Reading a nanobody's interface with a bacterial helix-turn-helix protein

The target, a bacterial helix-turn-helix domain protein: MQYKDENSLHLRKKLGLLIKNIREQKIGLSGNRLANEYGINDSNLGKIERAEIDCKFVTFWKIAEALGLKPSEFVKLLEEELGDDFKLIDE

The starting nanobody: QVQLQESGGGLVQAGGSLRLSCAASGSTSSILYMGWYRQAPGKLRELVAAITRGGKPYYADSVKGRFTISRDNAKNTVYLQMNSLKAEDTAVYYCNAWLHEGGRQIDYWGQGTQVTVSS

This is the structural model for those sequences.
């Protein structure tokens, strides 16, 4: 249980940083504009970026498209941030 | 590896136009974004415009409506059409490509091209 919570937090943190970094550094889009323009709840986007909630799969897909990425490309970027040794499920 | 070659900078009067070009060569199929950044003396480099592999453009608020980024996939070239230029647009403009390579996310940069807007 404790390891699962720590792994989940690590995943959420890497996802949040990835979204924020691309949004700010590569495309120059405010969180408010990304949320409003692409049908993403503004409050939830902020929480996702700060790793305060899990990102729902539909929301994940919308974020990828809002960032101009295929979902597969977005997952690959996240995998790179997590590293080869990361496992969400213990054992 | 990716190499970026910029062209089209110069001196122009306020209200005028310039078109910048950035030709990409090398392993270009892995590029996720191409874009233009600018840096004025004593200031940080800032994003001006970006375009995705699929052609989706993004703009800084300060240039929206005046600048247009576009991509010619056949030439692996990105263009920045700059209209209604203002003195505050004066800067060195850098082309950027952001991509996957060897399990990493990597930026490549062009050499920069000077844009100077006179009154």
């Amino acid at each position: 249980m404790q390891y699962k919570d720590e792994n989940s937090l690590h995943l959420r943190k890497k996802l949040g940083l990835l979204i924020k970094n691309i949004r700010e550094q590569k495309i120059g889009l405010s969180g408010n504009r990304l949320a409003n323009e692409y049908g993403i709840n503004d409050s939830n986007l902020g929480k996702i970026e700060r790793a305060e909630i899990d990102c729902k799969f539909v929301t994940f897909w919308k974020i990828a498209e809002a960032l101009g990425l295929k979902p597969s490309e977005f997952v690959k970027l996240l995998e790179e941030e997590l590293g080869d040794d990361f496992k969400l499920i213990d054992e | 590896q990716v190499q970026l070659q910029e062209s089209g900078g110069g001196l122009v009067q306020a209200g005028g136009s310039l078109r910048l070009s950035c030709a990409a060569s090398g392993s270009t199929s892995s590029i996720l974004y191409m874009g233009w950044y600018r840096q004025a003396p004593g200031k940080l480099r800032e994003l001006v415009a970006a375009i995705t592999r699929g052609g989706k453009p993004y703009y800084a608020d300060s240039v929206k409506g005046r600048f247009t980024i576009s991509r010619d996939n056949a030439k692996n070239t990105v263009y920045l059409q700059m209209n209604s230029l203002k003195a505050e647009d004066t800067a060195v403009y850098y082309c950027n490509a952001w991509l996957h390579e060897g399990g990493r996310q990597i930026d490549y940069w062009g050499q920069g091209t000077q844009v100077t807007v006179s009154s």

The site is mostly helical. The target offers hydrophobic side chains (Ile22, Ile27, Leu69, Leu77), backbone groups from Ala66 to Gly68, and charged residues including Lys26, Glu73, Glu80 and Glu81. All three CDR loops and part of the binder's framework meet it. Numbering runs sequentially along each chain, not by an antibody scheme.

Every structure and binding change here is a computed prediction, unconfirmed by measurement. Each round alters the current lead, initially the starting nanobody, and is compared with it.

Q: In round 1, is the H100S variant predicted to bind less well than the current lead?

A: No, it is predicted to bind better, and becomes the lead. In the binder's CDR3, His100 lies against the target's Lys76, Leu77 and Glu80 and hydrogen-bonds to Glu80. Serine keeps only the hydrogen bond, which suggests that a small polar group suits this spot better than a ring.

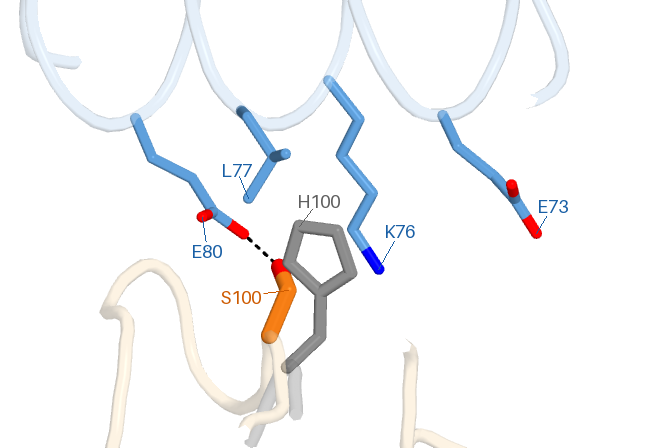
H100S, with the old side chain gray, the new one orange, and target Glu73, Lys76, Leu77 and Glu80 blue. The close-ups each come from a single predicted structure, whose polar contacts are dashed; only those that persist from model to model count as bonds in the text.

Q: In round 2, is S100N a help, a hindrance, or neither for predicted binding?

A: A hindrance, so Ser100 stays. Asparagine still hydrogen-bonds to the target's Glu80 and adds contact with Leu77, but the binder's Gln105 loses its hydrogen bond to the Leu77 backbone. The larger side chain may be crowding its neighbor.

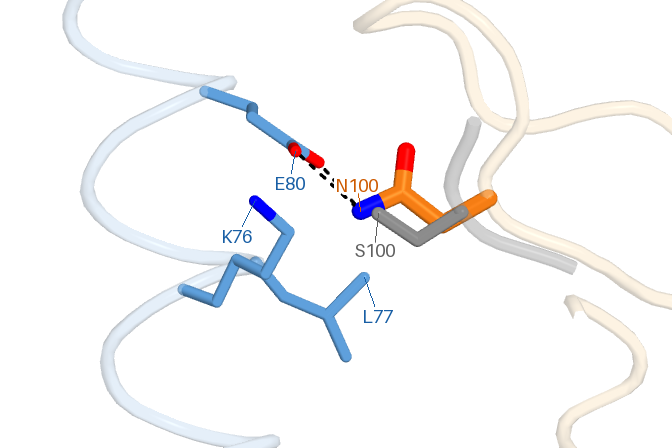
S100N beside target Lys76, Leu77 and Glu80.

Q: In round 3, is predicted binding preserved with S100R and G103R together?

A: No, it is reduced, and both are dropped. Arg100 forms a salt bridge with the target's Glu80, and Arg103, replacing a CDR3 glycine that only grazes Glu80, forms one with Asp84. However, Arg100 also presses on Leu77 and the like-charged Lys76, and the binder's Gln105 again loses its backbone bond. These costs may outweigh the salt bridges, though neither substitution can be blamed individually.

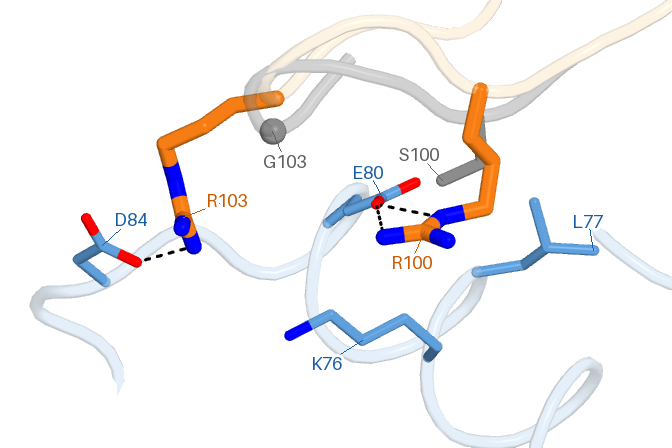
S100R and G103R with target Lys76, Leu77, Glu80 and Asp84.

Q: In round 4, does Q105F make this a better binder in the model?

A: No, a far worse one, and Gln105 stays. This CDR3 glutamine rests on the target's Leu77 and hydrogen-bonds to both its backbone and Glu81. Phenylalanine keeps the nonpolar contact but can make neither bond, so the amide is probably what matters.

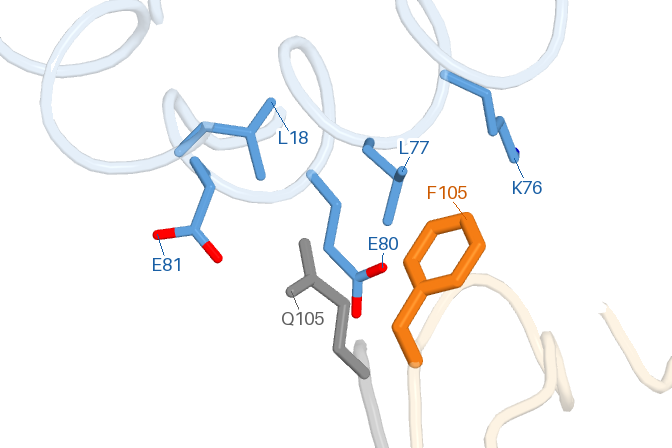
Q105F among target Leu18, Lys76, Leu77, Glu80 and Glu81.

Q: In round 5, is the variant with L32Y and Y58F predicted to be the better binder?

A: No, it is predicted to be comparable, and the lead is unchanged. In CDR1, Tyr32 keeps leucine's contacts with the target's Glu73 and Leu77 and adds Leu69. In CDR2, Phe58 stays on the target's Ile27 but loses tyrosine's contact with Leu29 and its hydrogen bonds to the backbone of Ala66, Leu67 and Gly68. The binder's Lys56 also trades packing on the target's Tyr38 for a bond to the Glu65 backbone. Gains and losses may cancel, or may all be minor.

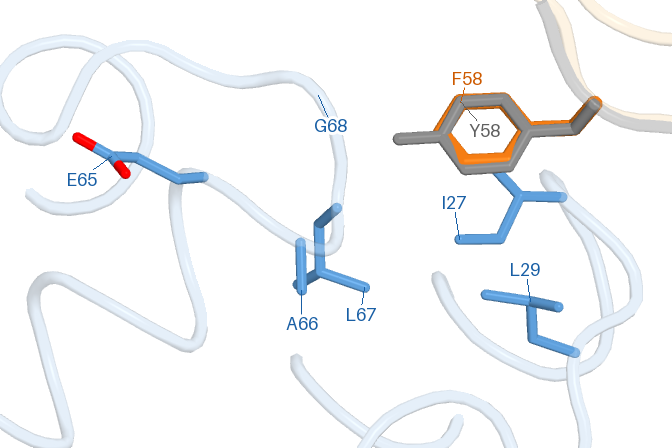
Y58F with target Ile27, Leu29 and Glu65 through Gly68.

Q: In round 6, could Y58I boost the binder's predicted affinity?

A: No, it likely reduces binding greatly, and Tyr58 stays. The variant cannot be placed reliably on the target, so its contacts are unknown. A short, branched side chain may be unable to replace the flat ring lying against the target's Ile27.

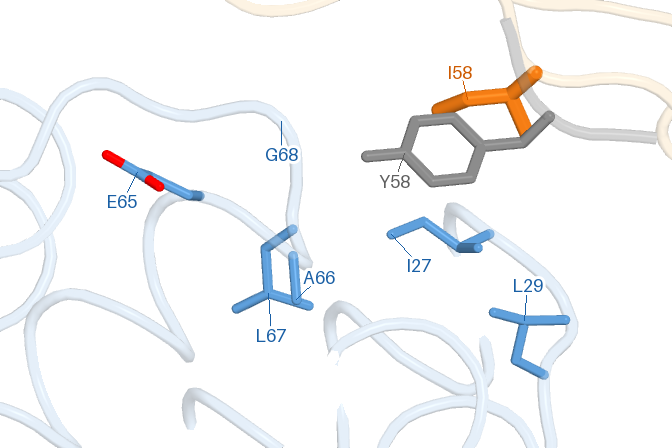
Y58I near target Ile27, Leu29 and Glu65 through Gly68.

Q: In round 7, is Y58F alone predicted to bind less well than the current lead?

A: No, about as well, and the lead keeps tyrosine. Phe58 gives up the backbone hydrogen bonds but sits against the target's Ile27 and Leu67. Taken with the isoleucine result, this suggests that the ring matters more than the hydroxyl. It also implies that L32Y makes little difference in round 5.

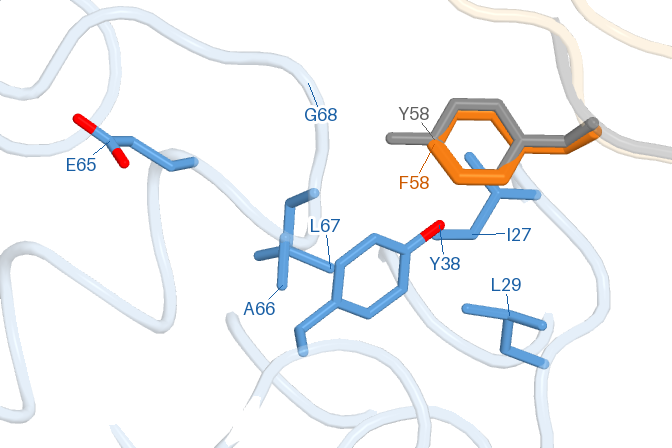
Y58F with target Ile27, Leu29, Tyr38 and Glu65 through Gly68.

Q: In round 8, what is the predicted verdict on R53T: help, hindrance, or neither?

A: Neither, really, so Arg53 remains. This CDR2 arginine forms a salt bridge with the target's Glu73, whereas threonine makes no lasting contact. The bridge seems dispensable, perhaps because water competes well for charged groups at a protein surface.

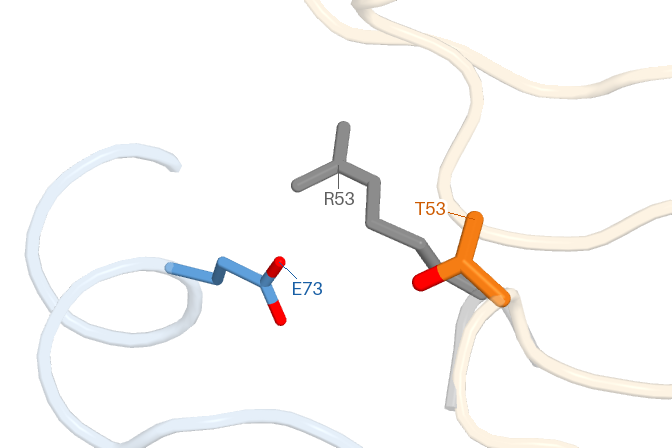
R53T beside target Glu73.

Q: In round 9, is modelled binding preserved with Y33E and T52P together?

A: No, it is sharply reduced, and neither is kept. The binder's Tyr33, in CDR1, covers the target's Ile22, Ile27 and Leu69 and bonds to the Leu67 backbone, while Thr52, in CDR2, rests on the target's Gly68. No dependable bound arrangement emerges for the variant. Glutamate may bury a charge among hydrophobic residues, and proline may distort CDR2; either could be responsible.

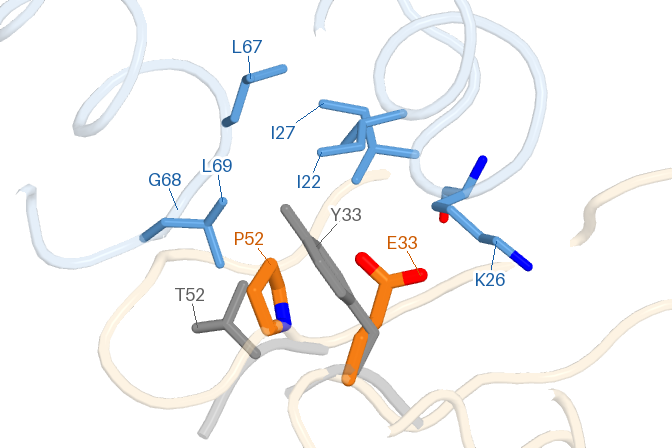
Y33E and T52P, laid onto the earlier design's pose, with target Ile22, Lys26, Ile27 and Leu67 through Leu69.

Q: In round 10, does Y33F make for a better predicted binder?

A: No, it is much the same, and the lead stands. Phe33 loses the bond to the target's Leu67 backbone but still covers Ile22, Ile27 and Leu69, and touches Lys26. The position appears to need nonpolar contact more than a hydroxyl.

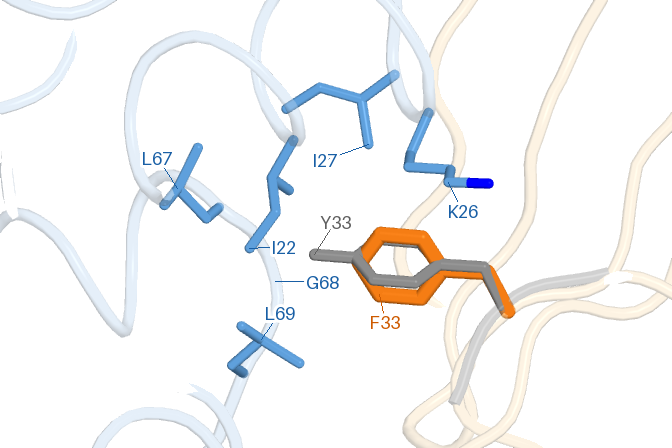
Y33F against target Ile22, Lys26, Ile27 and Leu67 through Leu69.

Q: In round 11, is the K56N variant predicted to be the better binder?

A: No, it is predicted to be worse, so Lys56 stays. This CDR2 lysine lies along the target's Tyr38 and hydrogen-bonds to it. Asparagine merely brushes Glu65 and Gly68, and is probably too short to reach the tyrosine.

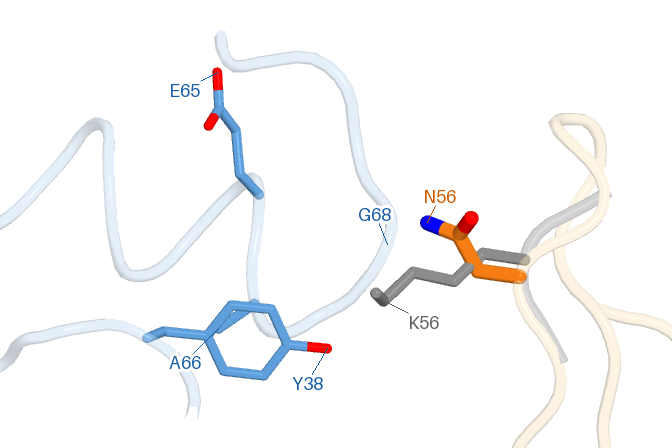
K56N with target Tyr38, Glu65, Ala66 and Gly68.

Q: In round 12, could G54H raise the predicted affinity?

A: Yes, it likely boosts binding, and joins Ser100 in the lead. Gly54, in CDR2, has no consistent contact with the target. Histidine reaches the target's Lys70 and Glu73 and hydrogen-bonds to Glu73. The binder's Thr52 also gains a bond to the Gly68 backbone, and Gln105 gains one to Glu80. The ring seems to fill unused space with a suitable polar partner.

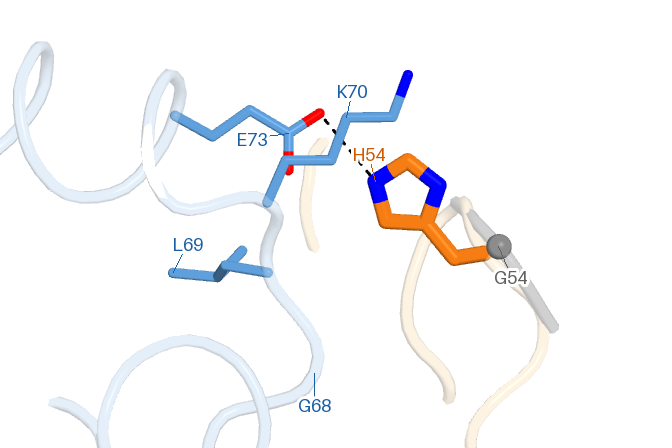
G54H beside target Gly68, Leu69, Lys70 and Glu73.

Q: In round 13, is the S100W variant expected to bind less well than the current lead?

A: Yes, less well, and serine stays. Tryptophan keeps the bond to the target's Glu80 and spreads over Lys76 and Leu77, but the binder's Gln105 loses its bonds to Glu80 and the Leu77 backbone. Every larger residue tried at position 100 touches Leu77 and belongs to a design that trails its serine counterpart. Crowding is a plausible cause, although the original histidine leaves Gln105's backbone bond intact.

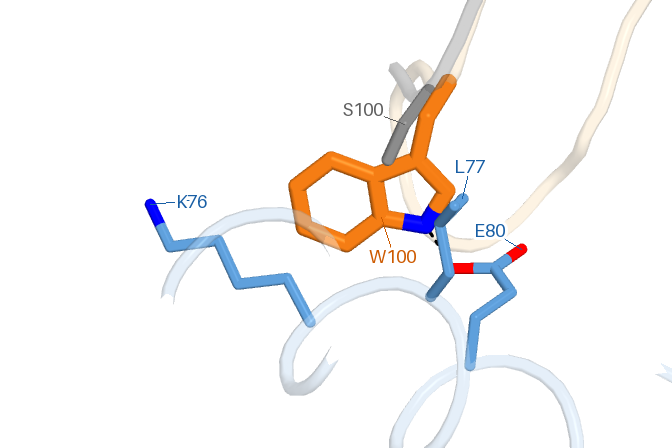
S100W with target Lys76, Leu77 and Glu80.

Q: In round 14, does Y59I help predicted binding, hinder it, or neither?

A: Neither, and Tyr59 is retained. This CDR2 residue only skims the target's Arg33, and isoleucine makes no persistent contact. Unlike its neighbor Tyr58, it seems to have little role at the interface.

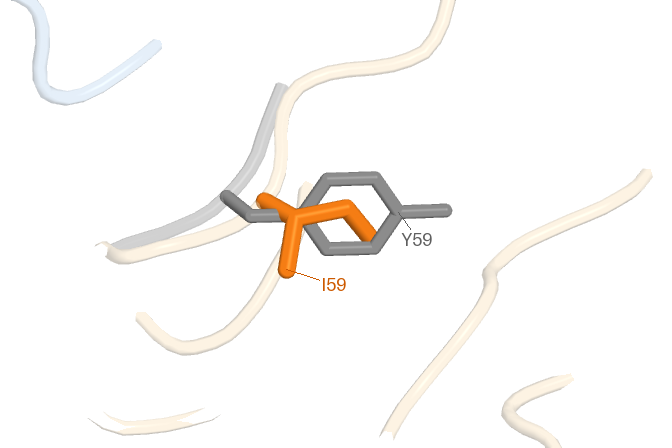
Y59I, with no target residue close enough to be drawn.

Q: In round 15, is predicted binding preserved with Y33I and I106V together?

A: Preserved and improved, so both enter the lead. Ile33 keeps contact with the target's Ile27 but gives up Ile22, Lys26, Leu69 and the Leu67 backbone bond. The binder's Ala50 now meets Ile27 too, while its Asp61 loses a salt bridge with the target's Arg33. Position 106, in CDR3, has no regular target contact before or after. A snugger fit around Ile27 is possible, but the contacts do not clearly explain the gain, and neither substitution is tested alone.

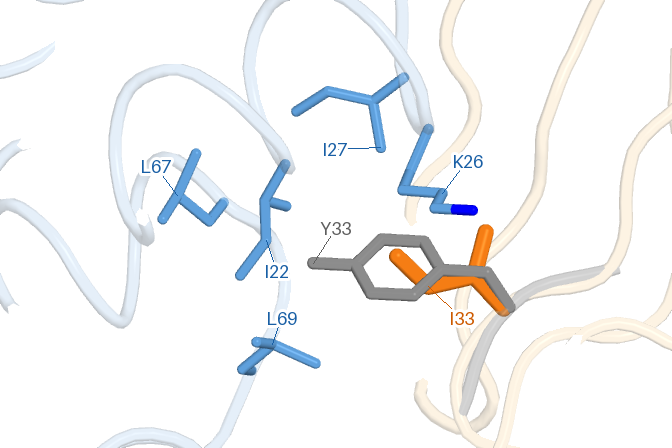
Y33I with target Ile22, Lys26, Ile27, Leu67 and Leu69.

Q: In round 16, do A50E and R104N together make this a better binder in the model?

A: No, a much worse one, and both are discarded. The binder's Ala50, in CDR2, sits against the target's Ile27, while Arg104, in CDR3, hardly reaches Glu80. The variant's position on the target is too uncertain to read contacts from. Forcing a larger, charged residue against Ile27 is the likelier problem, but R104N cannot be excluded.

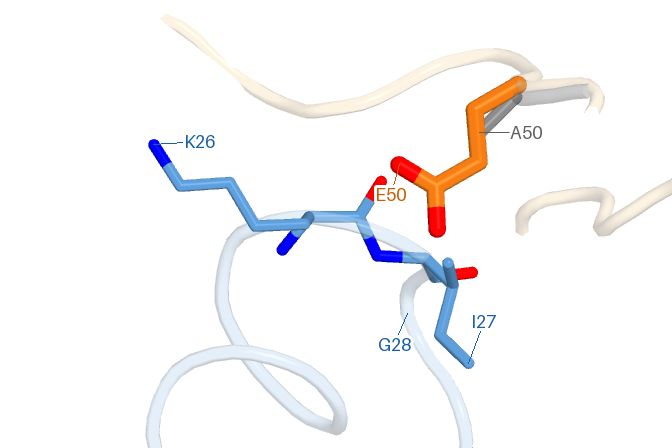
A50E, laid onto the earlier design's pose, near target Lys26, Ile27 and Gly28.

Q: In round 17, is the T52M variant predicted to be the better binder?

A: No, it is predicted to be far worse, and Thr52 stays. Methionine still touches the target's Gly68 but loses threonine's hydrogen bond to that backbone, and the binder's Ile33 shifts from the target's Ile27 to Lys26. The longer side chain probably both removes a polar anchor and disturbs the nearby hydrophobic fit.

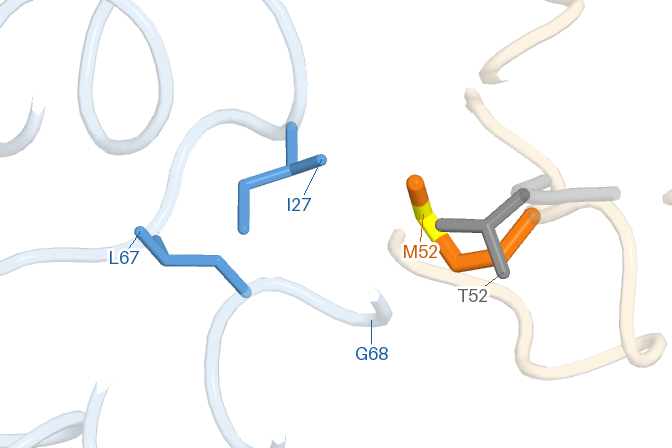
T52M beside target Ile27, Leu67 and Gly68.

The best design overall carries Y33I, G54H, H100S and I106V. It is predicted to bind far better than the starting nanobody, with a confidently modelled interface.

Its sequence: QVQLQESGGGLVQAGGSLRLSCAASGSTSSILIMGWYRQAPGKLRELVAAITRHGKPYYADSVKGRFTISRDNAKNTVYLQMNSLKAEDTAVYYCNAWLSEGGRQVDYWGQGTQVTVSS

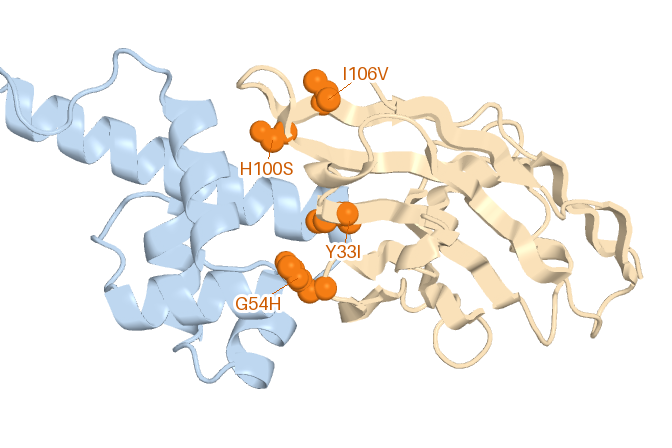
The final complex, with the target pale blue, the binder pale orange, and side chains that differ from the start as orange spheres.

The predictions favor a nonpolar surround for the target's Ile27, supplied by the binder's Leu47, Ile33, Ala50 and an aromatic ring at 58. They also favor well-sized polar partners: Thr52 for the target's Gly68 backbone, His54 for Glu73, a long Lys56 for Tyr38, a small Ser100 for Glu80, and Gln105 for Glu81 and the Leu77 backbone. The binder's Tyr37, Trp98 and Asp107 also contact the target but are never varied, so their importance is untested.

The hydroxyls of the binder's tyrosines at 33 and 58, its Arg53 salt bridge and its Tyr59 ring each appear optional. The predictions argue against bulk at 52 or 100, shortening Lys56, removing the ring at 58 and losing the amide at 105. More tentatively, since the evidence comes from paired substitutions, they disfavor negative charge at 33 or 50, beside the target's Ile27.